# Fitting a nanobody to the helices of YciE

The target is YciE, a ferritin-like metal-binding protein from Mucilaginibacter. The site is a helical surface that combines small side chains, a hydrophobic patch and several polar groups.

Target sequence: MSKLSKNTLLEFFSGHLNRIHCGKQHLLASLPTFAAAAQFKDLKLAILELHDDVRKQVDRMNDIYNLLNIQQSDVGCIGMTTLLQEMFDGIDANNGEKPLSDLSLVFYLQNIESIEATSFQMLRVTANELDNQAVSQLLKESFDEAKEDRQLLIKIGKQFLGYLKN

Starting nanobody sequence: QVQLQESGGGLVQAGGSLRLSCAASAAPISEYDMGWYRQAPGKERAAAAAALIDGMTFAADSVKGRFTISRDNAKNTVYLQMNSLKPEDTAVYYCAAIEVTEDAKMYWGQGTQVTVSS

Here is the predicted structure of the unmutated complex.
Amino acid sequence: MSKLSKNTLLEFFSGHLNRIHCGKQHLLASLPTFAAAAQFKDLKLAILELHDDVRKQVDRMNDIYNLLNIQQSDVGCIGMTTLLQEMFDGIDANNGEKPLSDLSLVFYLQNIESIEATSFQMLRVTANELDNQAVSQLLKESFDEAKEDRQLLIKIGKQFLGYLKN
Amino acid sequence: QVQLQESGGGLVQAGGSLRLSCAASAAPISEYDMGWYRQAPGKERAAAAAALIDGMTFAADSVKGRFTISRDNAKNTVYLQMNSLKPEDTAVYYCAAIEVTEDAKMYWGQGTQVTVSS
Repeated sequence: MSKLSKNTLLEFFSGHLNRIHCGKQHLLASLPTFAAAAQFKDLKLAILELHDDVRKQVDRMNDIYNLLNIQQSDVGCIGMTTLLQEMFDGIDANNGEKPLSDLSLVFYLQNIESIEATSFQMLRVTANELDNQAVSQLLKESFDEAKEDRQLLIKIGKQFLGYLKN
Repeated sequence: QVQLQESGGGLVQAGGSLRLSCAASAAPISEYDMGWYRQAPGKERAAAAAALIDGMTFAADSVKGRFTISRDNAKNTVYLQMNSLKPEDTAVYYCAAIEVTEDAKMYWGQGTQVTVSS
């Protein structure tokens, strides 16, 4: 099987990077609203930590655009914006029952972080085929952060469910 | 720190419309996620709509399709257009600003009463 052209790989990478960047910008903008809604202290603190980590990930993606000399394109990210709307609906749908609203936040954020970690991992696979160590390293850092945030959310979800049942 | 003043509440018949305004001072709303919250008698304050710093908006399921939040950064004002009002929409409506660059600290207005008669 012949090797793909470098230009074809770069176009593939750029398209997915644009979509992930769009999603991360909307996520970043939404996290203060969800942190304010959270009542469980450890969840609120985790959402604020996630906000800081997502900001760093957006910064790294901006560095990637510069390193590859490619332009950001607003191609939309309906998957993420729909998830964020569902998160907001989940808070309302619990009819003011705050333990269930917090649990809904944990469930949605857990899913988002799993998707984001996978996205960075797959971009890194592509970056390695482009032979770009600097880009690969930035994606590794973003993947490691998203994975750690996911693990924190699992821990908080377990703690919260254990507290409610006892 | 940002200061918020709501206006535009009042008495309206079911099926009618109202437009709430939230004038901000001491800080530009372009730096905040903005929201409208409501507290019905005997109930806890609940989110009705949000306008995020990046232009994305949310509306609660109970008001989706009927309420529209918008912001005018040049006038430093946030609006809530309320259509097809129902008696269940009767509440005190509060404007809120949420910090995006620090802790998720909320700054509240004084509230404006909306009463929907049948």

Numbering runs sequentially along each chain and follows no antibody scheme. None of these nanobodies has been made or assayed, so all structures and outcomes are predictions. Each step mutates the working design, meaning the best nanobody so far.

## CDR1, CDR2 and the helices beneath them

The nanobody's Asp33, in CDR1, hydrogen-bonds to target Thr33. What does Asp33Arg do?

Predicted affinity decreases sharply, and the nanobody can no longer be placed reliably on the target. Arginine reverses the charge and is probably too long for a partner so close. Asp33 stays.

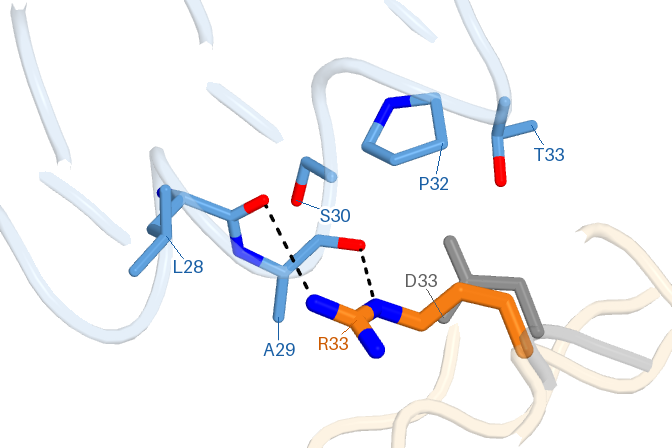
Asp33Arg near target Ala29, Pro32 and Thr33, with the old side chain gray, the new one orange and target residues blue. The close-ups each come from a single predicted structure, whose polar contacts are dashed; the text counts only contacts that most of the models share.

Leu52 in CDR2 rests against target Ala29 and Ser30, and Val100 in CDR3 against target Pro32. How do Leu52Tyr and Val100Ile fare together?

The pair is predicted to be highly damaging and is dropped. No dependable complex emerges. Both side chains grow, which suggests crowding, but this step cannot separate their effects.

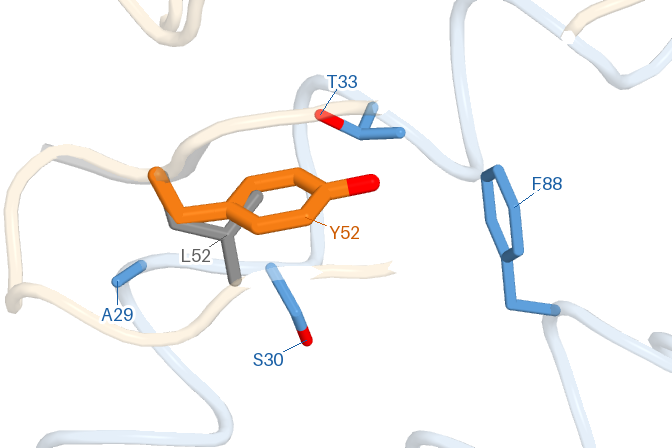
Leu52Tyr overlaid on the earlier pose, beside target Ala29, Ser30, Thr33 and Phe88.

Met56 in CDR2 lies against target His26, Thr81 and Leu84. What follows from Met56Phe?

The mutation is predicted to be neutral. The ring still meets His26 and Thr81 but loses Leu84, while nanobody Ser62 gains a hydrogen bond to target Asp92. Another hydrophobic side chain apparently serves about equally well, and the working design keeps methionine.

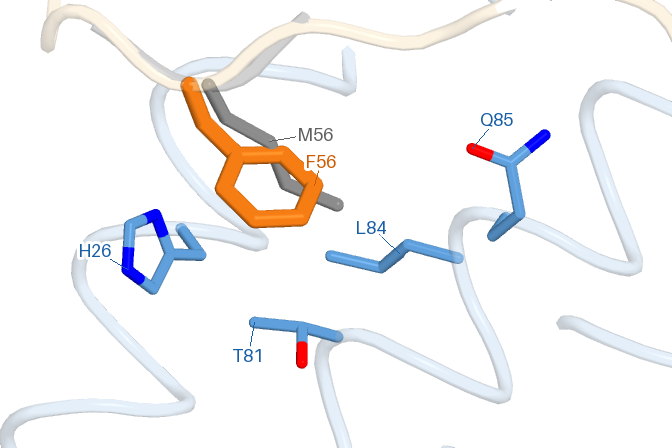
Met56Phe among target His26, Thr81, Leu84 and Gln85.

Further along CDR2, Ala59 makes a backbone hydrogen bond with target Gln85. What if Ala59Leu accompanies Met56Arg, which replaces the methionine facing target Leu84?

Predicted affinity decreases greatly, leaving no well-defined binding arrangement, and neither mutation is kept. A charge beside a hydrophobic patch could be costly, though the bulkier leucine may also contribute.

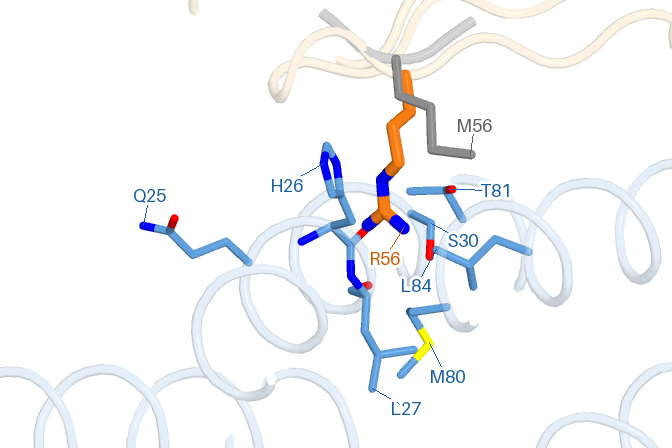
Met56Arg overlaid on the earlier pose, near target His26, Thr81 and Leu84.

Phe58 in CDR2 nestles among target Phe34, Leu84, Gln85 and Phe88, while Asp103 in CDR3 only grazes target Leu48. What is the effect of Phe58His with Asp103Ile?

The combination is predicted to be strongly deleterious and is discarded. The nanobody's placement becomes uncertain. Polar histidine plausibly suits this greasy patch poorly, although the CDR3 mutation cannot be excluded as a cause.

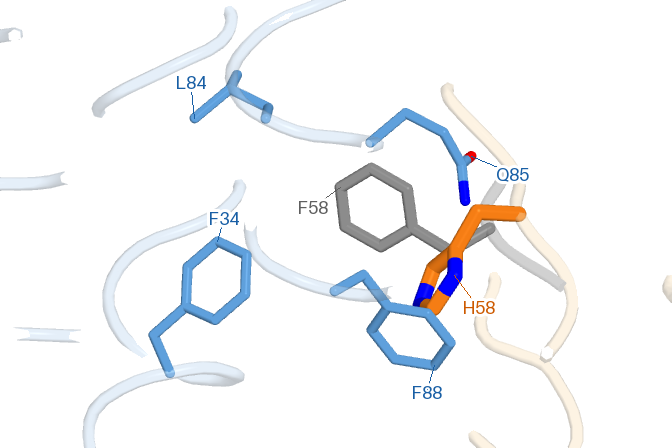
Phe58His overlaid on the earlier pose, among target Phe34, Leu84, Gln85 and Phe88.

What does Leu52Tyr do alone, at the CDR2 contact with target Ala29 and Ser30?

It is predicted to be severely damaging, again without a credible complex, so the earlier loss does not require Val100Ile. These small target residues probably bring the helix too close to accommodate a tyrosine ring. Leucine remains.

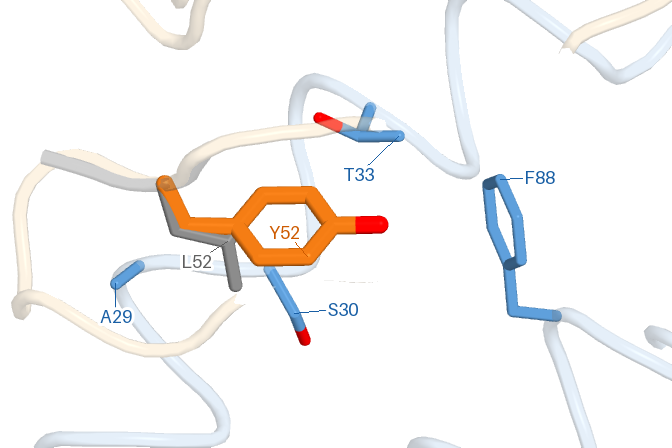
Leu52Tyr alone, overlaid on the earlier pose near target Ala29, Ser30, Thr33 and Phe88.

Asp54 in CDR2 hydrogen-bonds to target His26 and, like nanobody Leu52, touches target Ala29. How does the design respond to Leu52Phe plus Asp54Tyr?

Predicted affinity decreases steeply, and the pair is set aside. With no trustworthy structure to inspect, crowding by the rings and loss of the aspartate's hydrogen bond are both possible explanations.

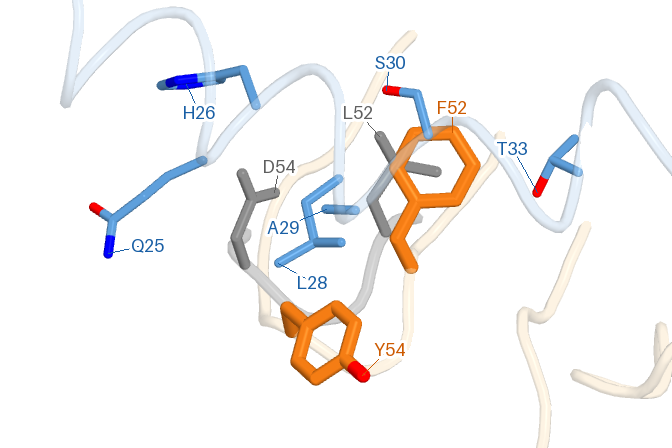
Asp54Tyr and Leu52Phe near target His26, Ala29, Ser30 and Thr33.

What happens when Phe58Asn alone replaces the CDR2 ring lying among target Phe34, Leu84, Gln85 and Phe88?

This mutation is predicted to be highly deleterious, and the nanobody finds no convincing position. A small polar amide is likely a poor partner for the hydrophobic patch. The working design is unchanged.

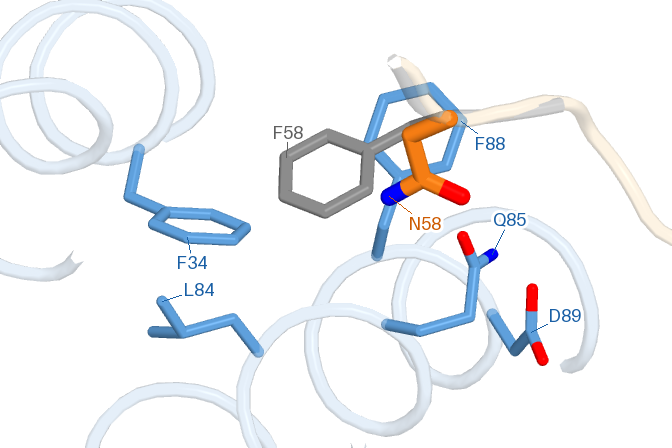
Phe58Asn overlaid on the earlier pose, near target Phe34, Leu84, Gln85 and Phe88.

Met106 in CDR3 touches target Ala36. What comes of Met106Ile together with Phe58Pro at the hydrophobic patch?

Predicted affinity decreases markedly, the binding geometry is unresolved, and both mutations are dropped. Proline offers less reach and may distort the backbone, but its share of the loss is not isolated.

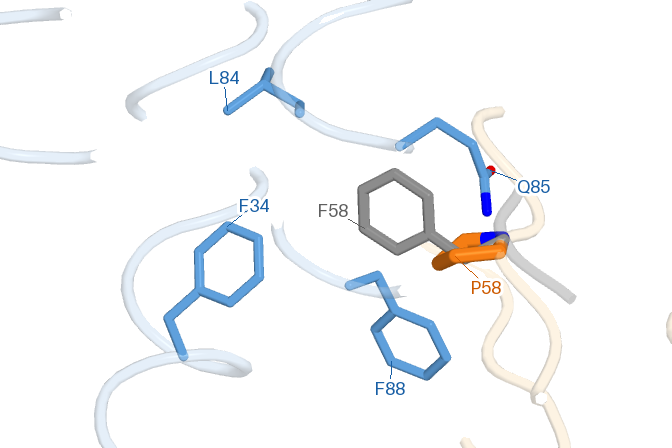
Phe58Pro with target Phe34, Leu84, Gln85 and Phe88.

Back in CDR1, how does Asp33His fare where aspartate hydrogen-bonds to target Thr33?

It is predicted to be very damaging and yields no reliable complex. Histidine, like arginine, is larger than aspartate, suggesting that this spot needs a compact hydrogen-bonding group. The mutation is not kept.

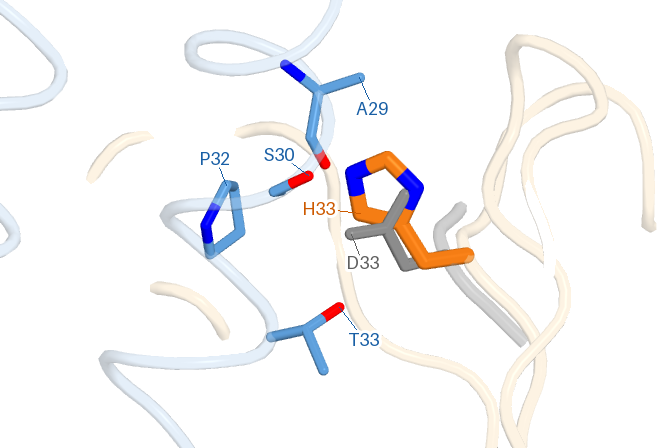
Asp33His beside target Ala29, Ser30, Pro32 and Thr33.

## The CDR3 edge and the central contacts

Glu99 in CDR3 makes only glancing contact with target Pro32. What does Glu99Asp change?

Predicted affinity increases, and Asp99 enters the working design. The shorter side chain keeps its charge but has no persistent target contact, while framework Glu44 now lies against target Lys98. The local contacts do not explain the gain, which may be an indirect effect on loop shape.

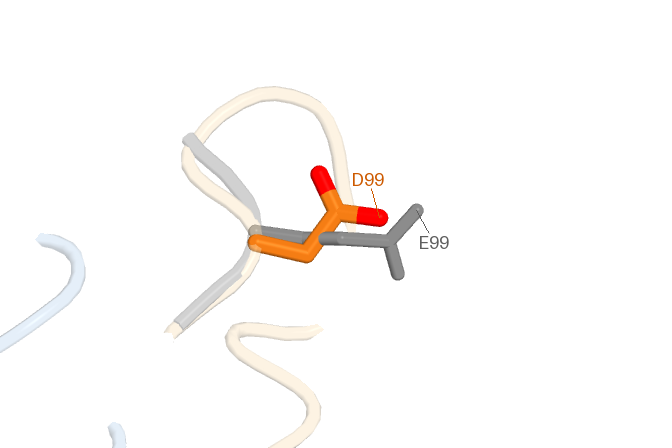
Glu99Asp, with no target residue near enough to be drawn.

Nanobody Asp33 still hydrogen-bonds to target Thr33, and nanobody Phe58 now touches target Ser30 as well as Phe34, Leu84, Gln85 and Phe88. What results from Asp33Asn with Phe58Leu?

The pair is predicted to be beneficial, and both mutations are carried forward. Asn33 keeps the Thr33 bond and adds one to the backbone of target Ala29. Leu58 covers only Gln85 and Phe88. In the framework, Asp61 gains a backbone hydrogen bond with target Asp89, and Lys64 settles against target Gln85.

Asparagine is about the size of aspartate but can donate a hydrogen bond to a backbone carbonyl, while leucine stays hydrophobic and may let the framework sit closer. Either mutation, or both, could account for the gain.

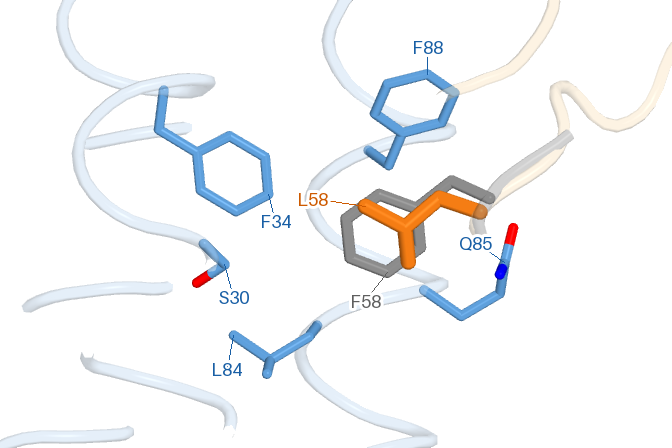
Phe58Leu with target Ser30, Phe34, Leu84, Gln85 and Phe88.

## Around target Ala29 and Gln85

Ile53 in CDR2 just brushes target Ala29. What is the effect of Ile53Val?

It is predicted to be tolerated, with no clear gain, so Ile53 stays. Valine sits more fully against Ala29, and framework Ala47 gains a backbone hydrogen bond with target Asp92. Added contacts evidently need not raise predicted affinity.

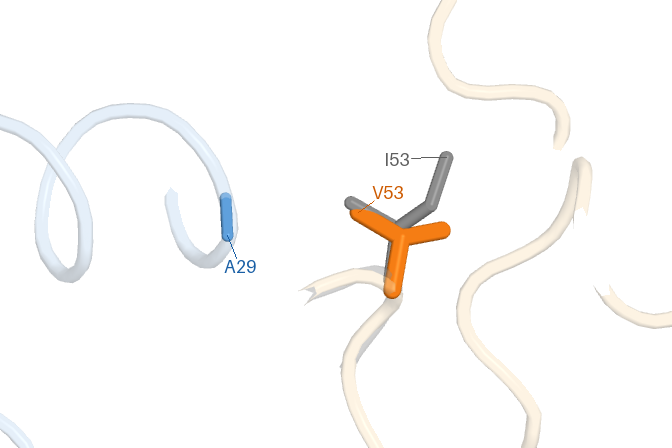
Ile53Val beside target Ala29.

Nanobody Leu58 leans on target Gln85 and Phe88, and nanobody Val100 on target Pro32. How do Leu58Val and Val100Ile compare with the working design?

Predicted affinity decreases, and neither is adopted. Both positions keep their partners, but the framework loses the Asp61 backbone bond with target Asp89 and the Lys64 contact with target Gln85. Valine may be too short at 58 to support that arrangement, though Val100Ile could contribute.

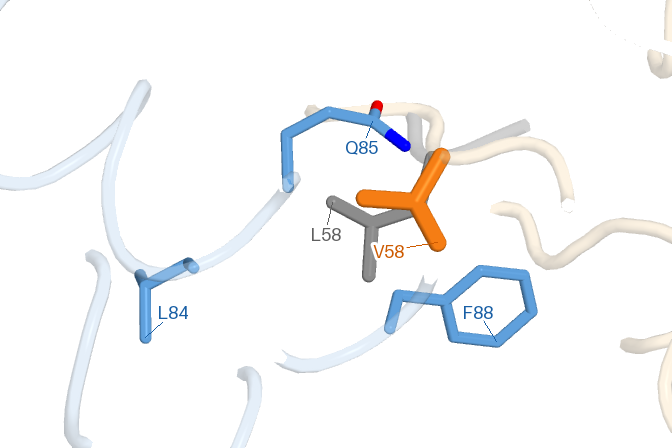
Leu58Val against target Leu84, Gln85 and Phe88.

Asp54 in CDR2 still hydrogen-bonds to target His26 and touches target Ala29. What does Asp54Thr do?

It is predicted to be strongly deleterious, so aspartate stays. Threonine preserves both local contacts, although the backbone bond between nanobody Asp61 and target Asp89 disappears. The contacts hardly explain so large a loss; perhaps His26 favors a carboxylate over a neutral hydroxyl.

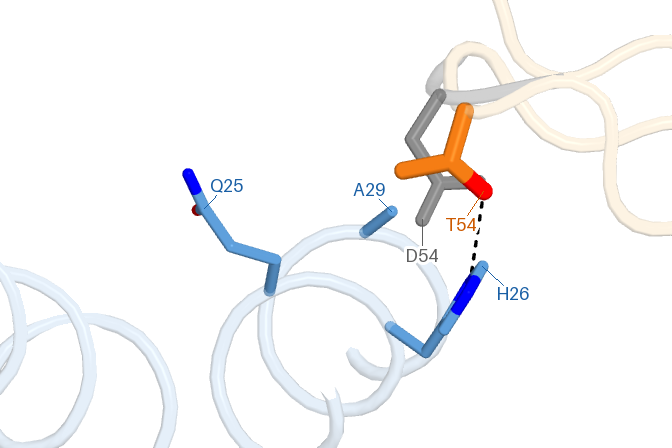
Asp54Thr near target Gln25, His26 and Ala29.

Ala104 in CDR3 fits against target Pro32, Ala35 and Ala36. What if Ala104Gly joins Asp54Asn, at the hydrogen bond to target His26?

Together they are predicted to be damaging and are left behind. Asn54 still touches target Ala29 but loses the His26 bond, and Gly104 only skims target Pro32, Ala36 and Leu48. The missing charge and the missing methyl group are both plausible causes.

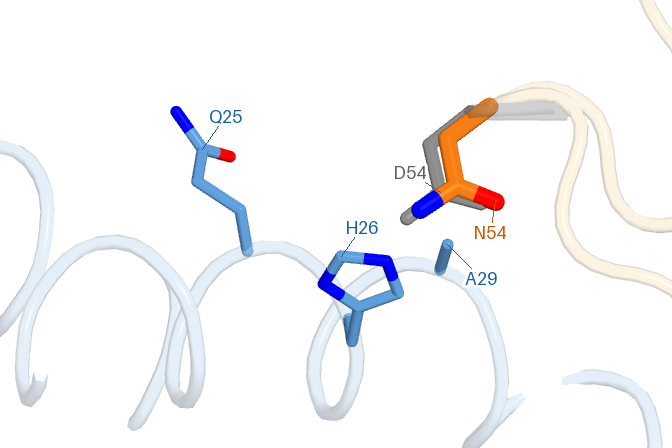
Asp54Asn near target Gln25, His26 and Ala29.

In CDR2, Leu58 contacts target Gln85 and Phe88, and Ala59 makes its backbone bond with that same glutamine. What follows from Leu58His and Ala59Arg?

Predicted affinity decreases sharply, and the working design stands. His58 keeps leucine's partners and adds a hydrogen bond to Gln85, but Arg59 loses the backbone bond and scarcely reaches target Asp89. Nanobody Ala50 leaves target Phe88, and nanobody Leu52 leaves target Ala29. Framework Asp61 switches its backbone bond from target Asp89 to Asp92, approaching that residue's like charge. The interface seems to shift, and either mutation could be responsible.

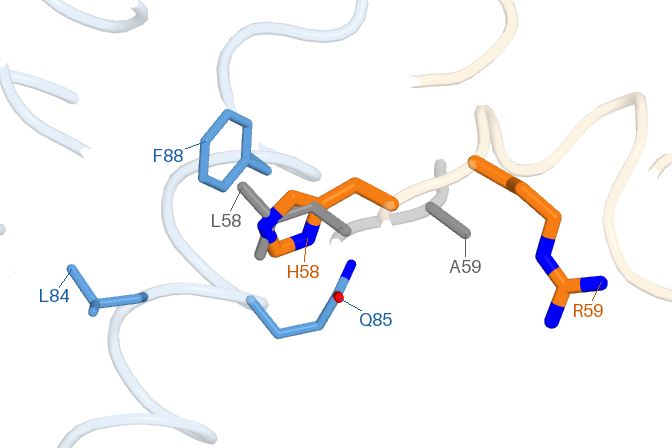
Leu58His and Ala59Arg with target Leu84, Gln85 and Phe88.

Nanobody Asn33 hydrogen-bonds to target Thr33 and the backbone of target Ala29, a residue that nanobody Ile53 lightly touches. How do Asn33Gln and Ile53Ser fare?

The pair is predicted to be deleterious and is not retained. Gln33 keeps the Ala29 bond and meets target Pro32 but loses the Thr33 bond. Ser53 remains marginal, while nanobody Val100 gains contact with target His51. Glutamine may be too long to make both bonds, although serine's effect is not separated.

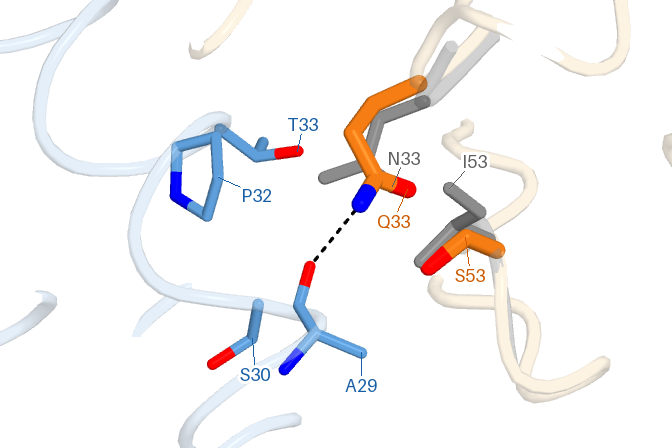
Asn33Gln and Ile53Ser near target Ala29, Ser30, Pro32 and Thr33.

## The whole interface

The best design carries Asp33Asn, Phe58Leu and Glu99Asp, and its predicted affinity increases greatly over the start, with a confidently modelled interface.

Its sequence: QVQLQESGGGLVQAGGSLRLSCAASAAPISEYNMGWYRQAPGKERAAAAAALIDGMTLAADSVKGRFTISRDNAKNTVYLQMNSLKPEDTAVYYCAAIDVTEDAKMYWGQGTQVTVSS

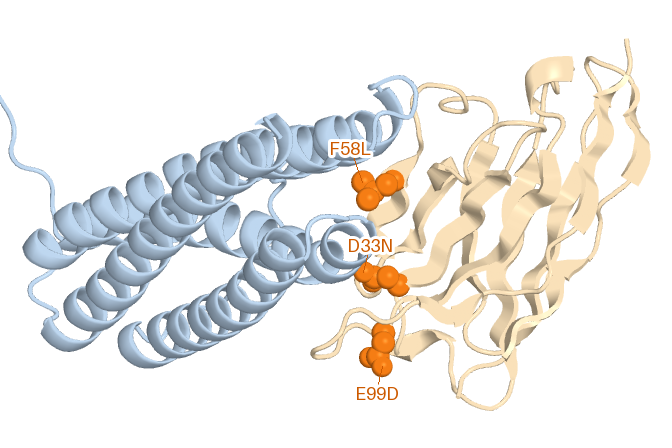
The final complex, with the target pale blue, the nanobody pale orange and the side chains that differ from the start as orange spheres.

Along the target helix from His26 to Ala36, the predictions favor compact nanobody side chains: asparagine at 33 to bridge target Ala29 and Thr33, leucine at 52 against target Ala29 and Ser30, and aspartate at 54 facing target His26. In CDR3, nonpolar Ile98, Val100, Ala104 and Met106 cover the stretch around target Pro32 and Ala36, and aspartate is favored over glutamate at 99 for reasons that remain unclear.

Around target Leu84, Gln85 and Phe88, they favor hydrophobic partners: methionine or phenylalanine at 56, and leucine at 58, as modelled alongside Asn33. The best design also keeps alanine at 59, with its backbone bond, and framework salt bridges from Lys64 to target Asp89 and from Glu44 to target Lys98.

The predictions argue against arginine or histidine at 33, tyrosine at 52, threonine at 54 and asparagine at 58. Evidence from paired mutations also counsels caution with arginine at 56, histidine, proline or valine at 58, large residues at 59 and glycine at 104.